# Substitutions in a nanobody directed at an IPT/TIG domain-containing protein

The starting design is a 112-residue nanobody (VHH) modelled against an IPT/TIG domain-containing protein from Betaproteobacteria. All structures and binding outcomes described here are computed, not measured.

Target sequence: MNFLKLRRVVWATLFVCGTAMAAPHASVPSVATVGRPVAVTGGGFNPGALISVRVTGPGDTVSMAAVVVAADGSLTHTLVVAQDGAHRVQLLLADGSAATPELLFQATR

Starting design: EVQLVESGGGLVQAGGSLRLSCVASGITIENLFMAWYRQPPGNERDWVATILQGVTAAADSVKGRFTVSRDNAKNTLYLQMNSLEPEDTATYYCWDVTNDIWGQGTLVTVSS

Predicted complex (target, then binder):
């Protein structure tokens, strides 16, 4: 009976179970219309924290906006893009490090 | 050419105050994600405070003592440091997070 292998499996299971308190997350529609509101939503952030929403668009255009996290750890930010094409959205922590993976959406006219 | 130049560092006794300035040239900082970092002697750089669109945040170790602000007319970022403690001794850096540009740093020494 390999008791040490069973203990390692329990350890791995505990890490998976504990990830419910895991990294912040965000979502954006994969397709958007130029000139129309696009909702960026997220959760798992520290309440009251400053989050920067960085949007990188065609021609390497960059914009940033400040969002303060809600009491439940969620955030919502509305953006409007002026150009058709590929856009990247990333949420940054107050220290400038990435809070979420980069999200992609396509804007159409 | 884009430059960030910090000034206002020096020697101060514990409990004292200093205001650091970061003057930007070649860019307008009004809508940029701007931050202060510090590097204590022999240690890594630590985040201090951040400003974006008038919203600010500060590290827990300096919250209530340090205030970040911006004067858009002078294109200058400030760090007001009050109730200074010896552990605040560090080189303080201005960082344009949006464009990933660092200043040269200004040394602050807090004596007991």
């Amino acid at each position: 009976m390999n008791f040490l292998k069973l203990r390692r499996v329990v350890w791995a299971t505990l890490f998976v179970c504990g990830t419910a308190m895991a990294a912040p997350h965000a979502s954006v529609p994969s397709v958007a219309t130029v000139g129309r509101p696009v909702a960026v939503t997220g959760g798992g952030f520290n309440p009251g924290a400053l989050i920067s929403v960085r949007v990188t668009g065609p021609g390497d255009t960059v914009s940033m906006a400040a969002v303060v996290v809600a009491a439940d750890g969620s955030l919502t930010h509305t953006l409007v893009v002026a150009q058709d094409g590929a856009h990247r959205v990333q949420l940054l922590l107050a220290d400038g490090s990435a809070a979420t993976p980069e999200l992609l959406f396509q804007a159409t006219r | 050419e884009v430059q960030l130049v910090e000034s206002g560092g020096g020697l101060v006794q514990a409990g004292g105050s200093l205001r650091l300035s970061c003057v930007a040239s070649g860019i307008t900082i009004e809508n940029l994600f701007m931050a202060w970092y510090r590097q204590p002697p022999g240690n890594e750089r630590d985040w201090v405070a951040t400003i974006l669109q008038g919203v600010t945040a500060a590290a827990d170790s300096v919250k209530g003592r340090f205030t970040v602000s911006r004067d858009n007319a002078k294109n200058t970022l400030y760090l007001q440091m009050n109730s200074l403690e010896p552990e605040d001794t560090a080189t303080y850096y201005c960082w344009d997070v949006t464009n990933d540009i660092w200043g040269q740093g200004t040394l602050v020494t807090v004596s007991s």

Numbering runs sequentially along each chain, rather than by an antibody scheme. The binder's CDR2 lies against the target's strands at L50, S52 and M64 to A66, while its framework residues Y37 and W47 meet the target loop at A94 and D95. Binder F33, in CDR1, spans both regions, and CDR3 adds contacts through W95 and T98. Each design is compared with the working design, the best one up to that point.

## Design 1: Q53G

Binder Q53, in CDR2, rests against target A65 and hydrogen-bonds to the backbone of A66. Introducing Q53G is predicted to loosen the binder's grip greatly, so the starting design is kept. Glycine makes no lasting target contact. The loss of the glutamine's interactions, perhaps with added loop flexibility, probably accounts for the drop.

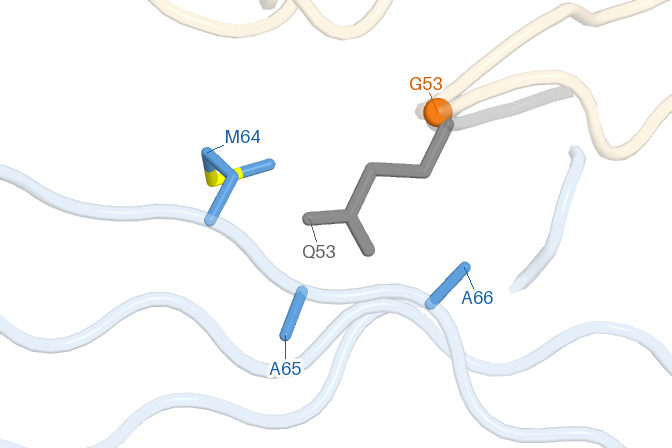
Q53G near target M64, A65 and A66, with the old side chain gray, the new one orange and target residues blue. The close-ups each come from a single predicted structure, whose polar contacts are dashed; a bond that most other predictions lack is treated as absent in the text.

## Design 2: L52V/T98F

Binder L52, in CDR2, touches target S52, M64, A65 and A66, and T98, in CDR3, touches M64. The predicted interface for L52V/T98F is worse than that of the working design, which stays. V52 reaches only target A66, F98 lies against R54 and V62 instead of M64, and binder Q53 gains a hydrogen bond to the target's M64 backbone. Valine may be too short to cover the strand, although either substitution could be responsible.

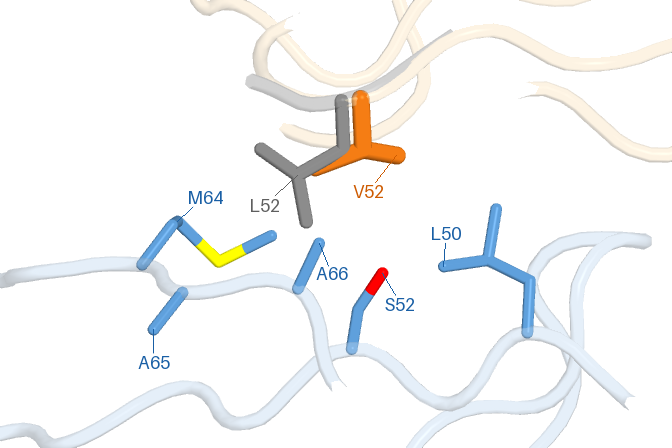
L52V beside target L50, S52, M64, A65 and A66.

## Design 3: F33L/A57S

Binder F33 contacts target S52, M64, L92, A94 and G96, while A57, in CDR2, meets target L50. With F33L/A57S, the binder is predicted to hold less firmly, and the pair is dropped. L33 keeps target S52, M64 and L92 but misses the loop. S57 only grazes A94, and binder Q53 loses its contact with A65. Reduced nonpolar packing is a plausible cause, but it cannot be assigned to one substitution.

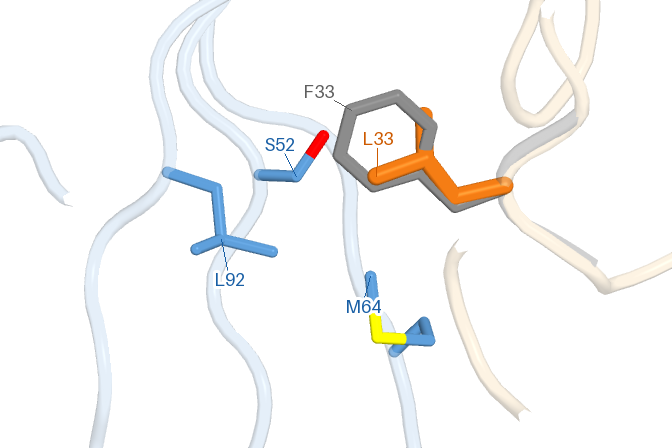
F33L with target S52, M64 and L92, the old binder superposed on the new pose.

## Design 4: A58Y

Binder A58, in CDR2, has no stable contact with the target. For A58Y, computed binding is about the same, and the working design is unchanged. Tyrosine also stays clear of the target, which probably explains why its bulk is tolerated. Binder L52 loses its contact with target M64 at no evident cost.

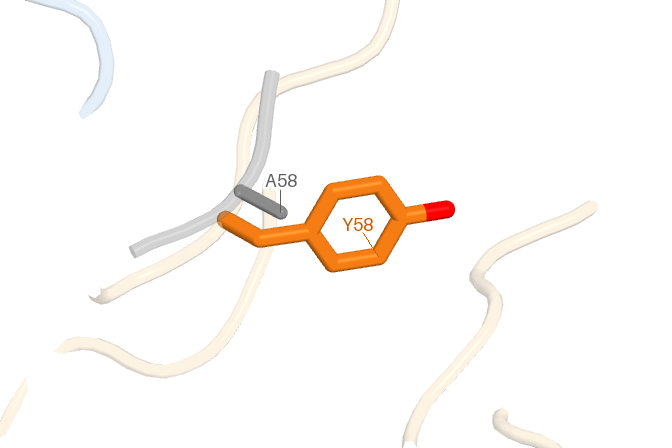
A58Y, with no target residue near enough to be drawn.

## Design 5: F33R/L52F

Binder F33 and L52 both lie against target S52 and M64. In the modelled complex, F33R/L52F binds far less favorably than the working design and is discarded. No reliable pose emerges, so new contacts cannot be described. Arginine would bring a charge onto a largely nonpolar patch, and phenylalanine would add bulk beside it; either could disrupt the fit.

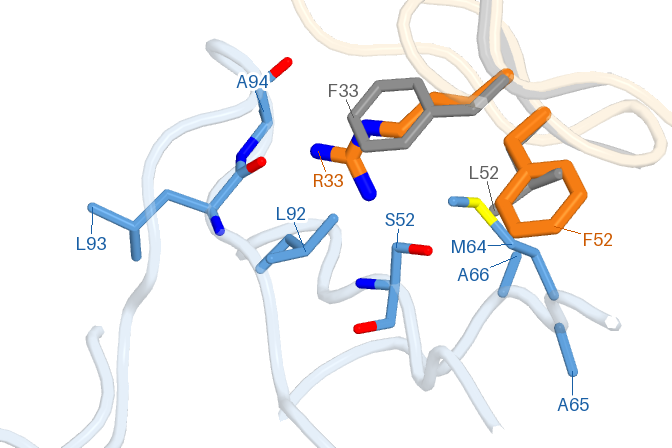
F33R/L52F superposed on the earlier pose, with target S52, M64 to A66 and L92 to A94.

## Design 6: T50Y/L52V

Binder T50, in CDR2, touches target A94 and hydrogen-bonds to its backbone, while L52 covers target S52 and M64 to A66. T50Y/L52V is expected to weaken the complex severely and is not retained. Its placement on the target is uncertain. Tyrosine may be too large to reproduce threonine's close backbone bond, and valine may again cover too little of the strand.

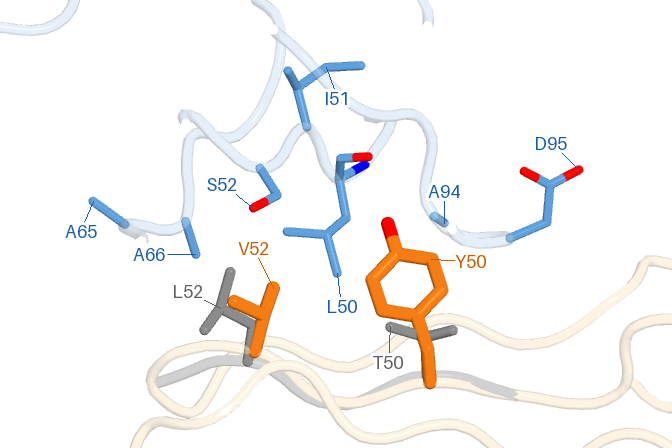
T50Y/L52V superposed on the earlier pose, with target L50 to S52, A65, A66, A94 and D95.

## Design 7: F33Y/L52G

Binder F33 bridges the target's strands and its A94 loop, with L52 alongside on the strands. Introducing F33Y/L52G loosens the predicted grip greatly, and the working design stands. The model finds no dependable binding arrangement. Glycine removes a central nonpolar side chain and tyrosine adds a hydroxyl that may lack a partner, but their effects cannot be separated.

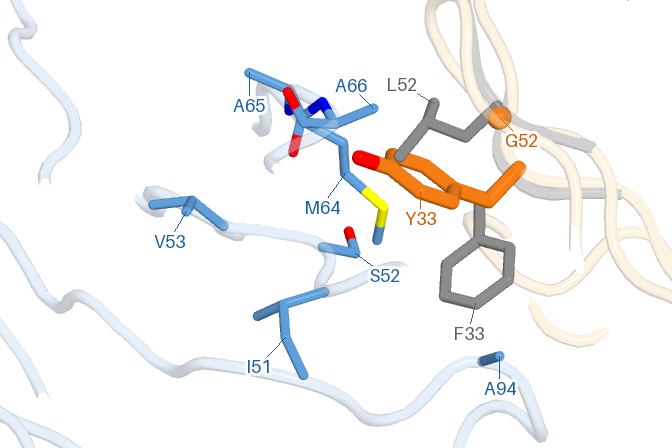
F33Y/L52G superposed on the earlier pose, with target I51 to V53, M64 to A66 and A94.

## Design 8: T50Q/Q53D

Binder T50 and Q53 hydrogen-bond to the target backbone at A94 and A66, respectively. The predicted interface for T50Q/Q53D is far worse, so neither substitution is kept. The variant cannot be placed with confidence. Both bonds are plausibly at risk, since glutamine is longer than threonine, and aspartate is shorter than glutamine, charged and ordinarily unable to donate a side-chain hydrogen bond.

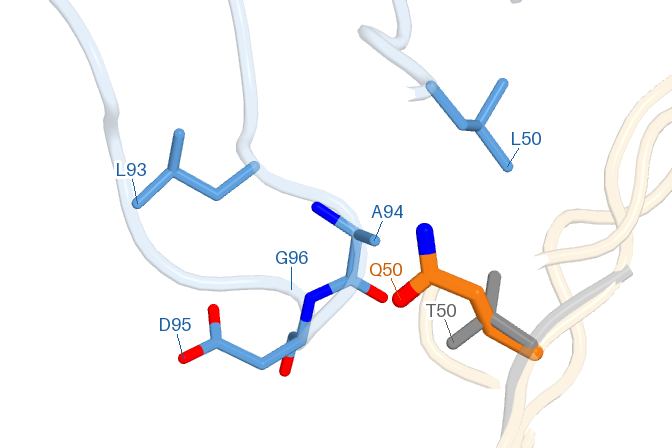
T50Q superposed on the earlier pose, with target L50 and L93 to G96.

## Design 9: W95M

Binder W95, in CDR3, leans against target G96. With W95M, the binder is predicted to hold more firmly, and this becomes the working design. Methionine makes no persistent target contact, so the contacts do not explain the gain. The tryptophan's contact with target G96 appears dispensable in this setting.

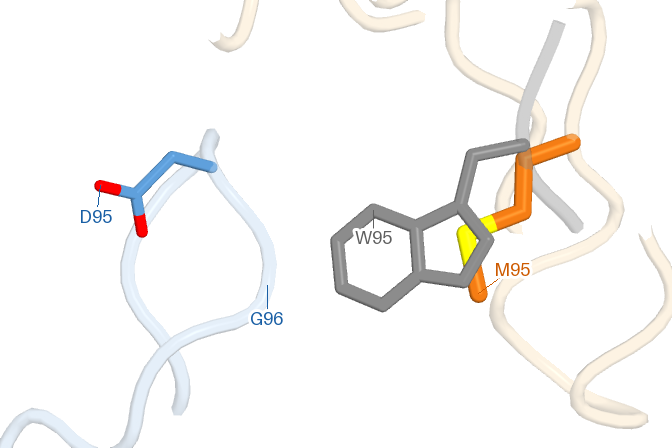
W95M near target D95 and G96.

## Design 10: A57I

Binder A57 sets its methyl group against target L50. For A57I, computed binding is much lower, and the W95M design is kept. No trustworthy pose is obtained. Although isoleucine is chemically suited to a leucine partner, its larger, branched side chain probably does not fit the available space.

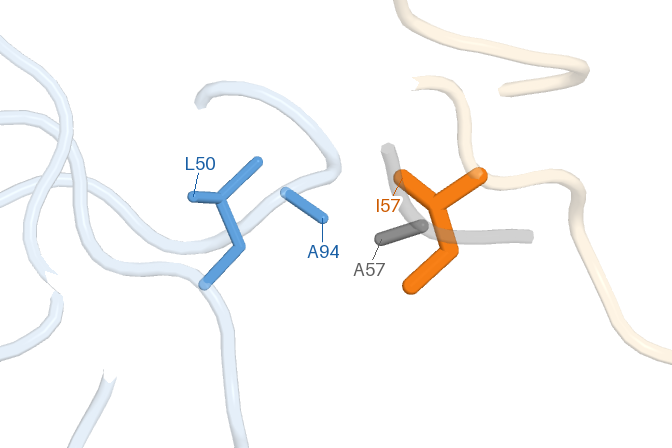
A57I with target L50 and A94.

## Design 11: L52N

Binder L52 offers a nonpolar surface to target S52, M64, A65 and A66. In the modelled complex, L52N binds less favorably and is set aside. Asparagine hydrogen-bonds to target S52 and the A65 backbone and still touches A66, while binder Q53 gains a bond to the M64 backbone. However, binder V55 loses target A66, and binder A57 loses target L50. The new polar bonds apparently fail to repay the lost packing and the cost of shedding water.

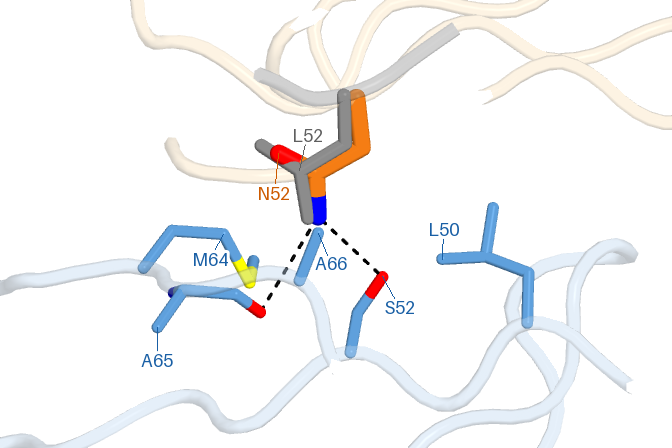
L52N among target L50, S52, M64, A65 and A66.

## Design 12: F33M/A58Y

Binder F33 touches target S52, M64, L92, A94 and G96, whereas A58 has no regular partner. F33M/A58Y is expected to strengthen the complex, and both substitutions join W95M in the working design. M33 retains target S52, M64 and A94, and Y58 remains out of contact. Because A58Y alone was about neutral, F33M is the likelier contributor, though that comparison predates W95M. Flexible methionine may fit more comfortably between strand and loop despite touching fewer residues.

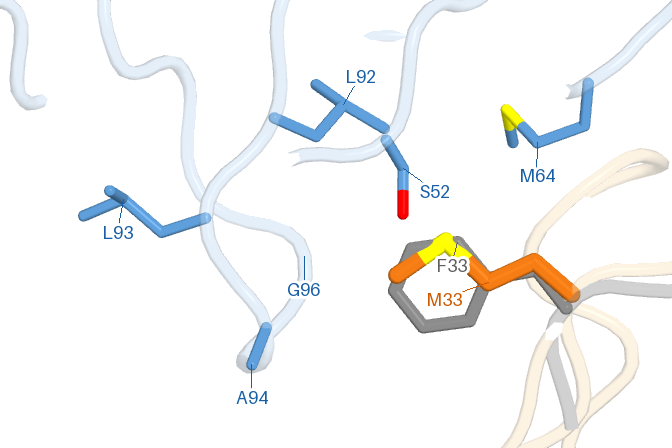
F33M with target S52, M64, L92, L93, A94 and G96.

## Design 13: V55M/D100T

In the working design, binder V55, in CDR2, contacts target L50, A66 and V68, while D100, in CDR3, makes no consistent contact. Introducing V55M/D100T loosens the predicted grip, and the pair is dropped. M55 keeps target L50 and V68 but loses A66. T100 just brushes target R54, to which binder V97 gains a backbone hydrogen bond. Compact valine may fit better, or removing a negative charge near that arginine may be costly.

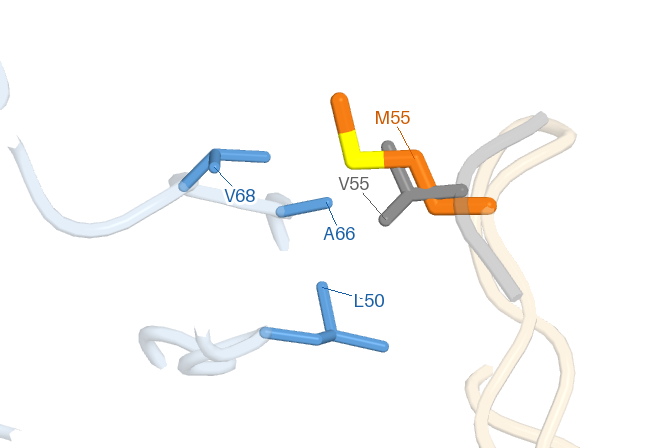
V55M with target L50, A66 and V68.

## Design 14: L52F

Binder L52 still sits against target S52, M64, A65 and A66. The predicted interface for L52F is worse, so leucine stays. Phenylalanine touches the same residues, and binder Q53 gains packing against target A66. As with L52N, however, binder V55 loses target A66 and binder A57 loses target L50. Leucine's particular shape seems to let the rest of CDR2 settle onto the strands.

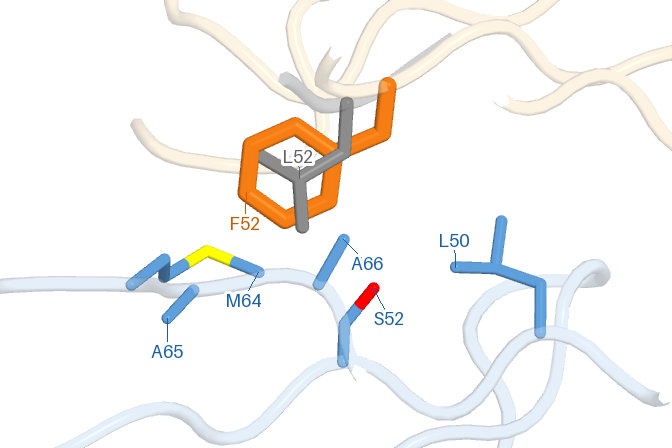
L52F among target L50, S52, M64, A65 and A66.

## Design 15: L32N/M95W

Neither binder L32, in CDR1, nor M95 is in sustained contact with the target. With L32N/M95W, the binder is predicted to hold more firmly, and this becomes the working design. The restored W95 again meets target G96, while N32 stays out of contact. Since removing this tryptophan helped earlier, its return cannot simply be credited. Its value may depend on the substitutions made since, or N32 may act indirectly on CDR1.

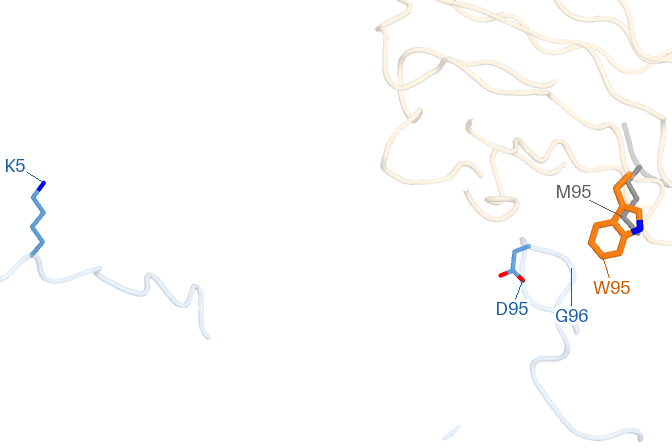
M95W with target K5, D95 and G96.

## Design 16: Q53Y/W95H

Binder Q53 touches target A65 and bonds to the A66 backbone, and binder W95 touches target G96. For Q53Y/W95H, computed binding is lower, and the working design is retained. Y53 hydrogen-bonds to the target's M64 backbone instead, H95 has no lasting contact, and binder A57 loses target L50. A shift in CDR2 may be responsible, though the histidine could also contribute.

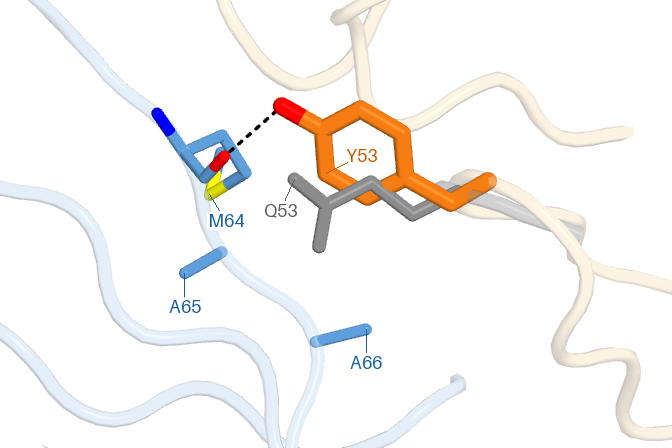
Q53Y near target M64, A65 and A66.

## What the predictions favor

The best design overall is design 15, which differs from the start by L32N/F33M/A58Y. It is predicted to bind far better than the starting design, with a confidently modelled interface.

Final sequence: EVQLVESGGGLVQAGGSLRLSCVASGITIENNMMAWYRQPPGNERDWVATILQGVTAYADSVKGRFTVSRDNAKNTLYLQMNSLEPEDTATYYCWDVTNDIWGQGTLVTVSS

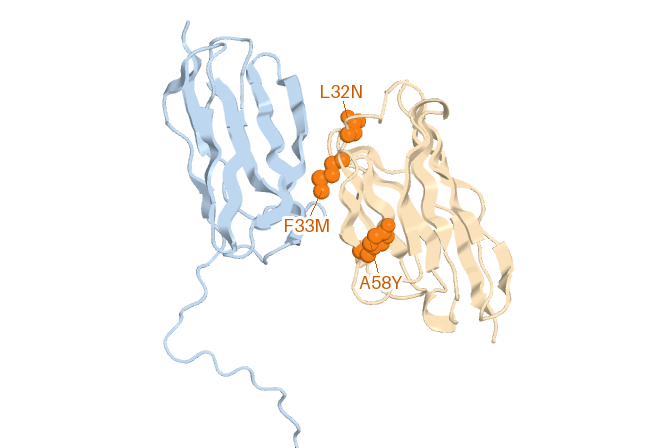
The final complex, with the target pale blue, the binder pale orange and side chains that differ from the start shown as orange spheres.

On the target's strands, the predictions favor closely fitting nonpolar side chains: binder M33 against target S52 and M64, binder L52 across target S52 and M64 to A66, binder V55 against target L50, A66 and V68, and a small residue, A57, against target L50. Binder T98 adds packing against target V62 and M64.

The favored polar contacts are to the target's backbone. Binder Q53 bonds to target A66, binder T50 and W47 to target A94, and binder Y37 to target D95, although the two framework residues were never varied. Binder positions 32 and 58 make no steady contact, and the preference at 95 appears to depend on context.

The clearest changes to avoid in the binder are glycine at 53, a bulky branched residue at 57, and asparagine or phenylalanine at 52. Larger residues at 50 and charges at 33 or 53 also fare badly in the predictions, but only as parts of paired substitutions. Overall, the modelled target favors a snug CDR2 with its backbone bonds intact over added bulk or extra hydrogen bonds.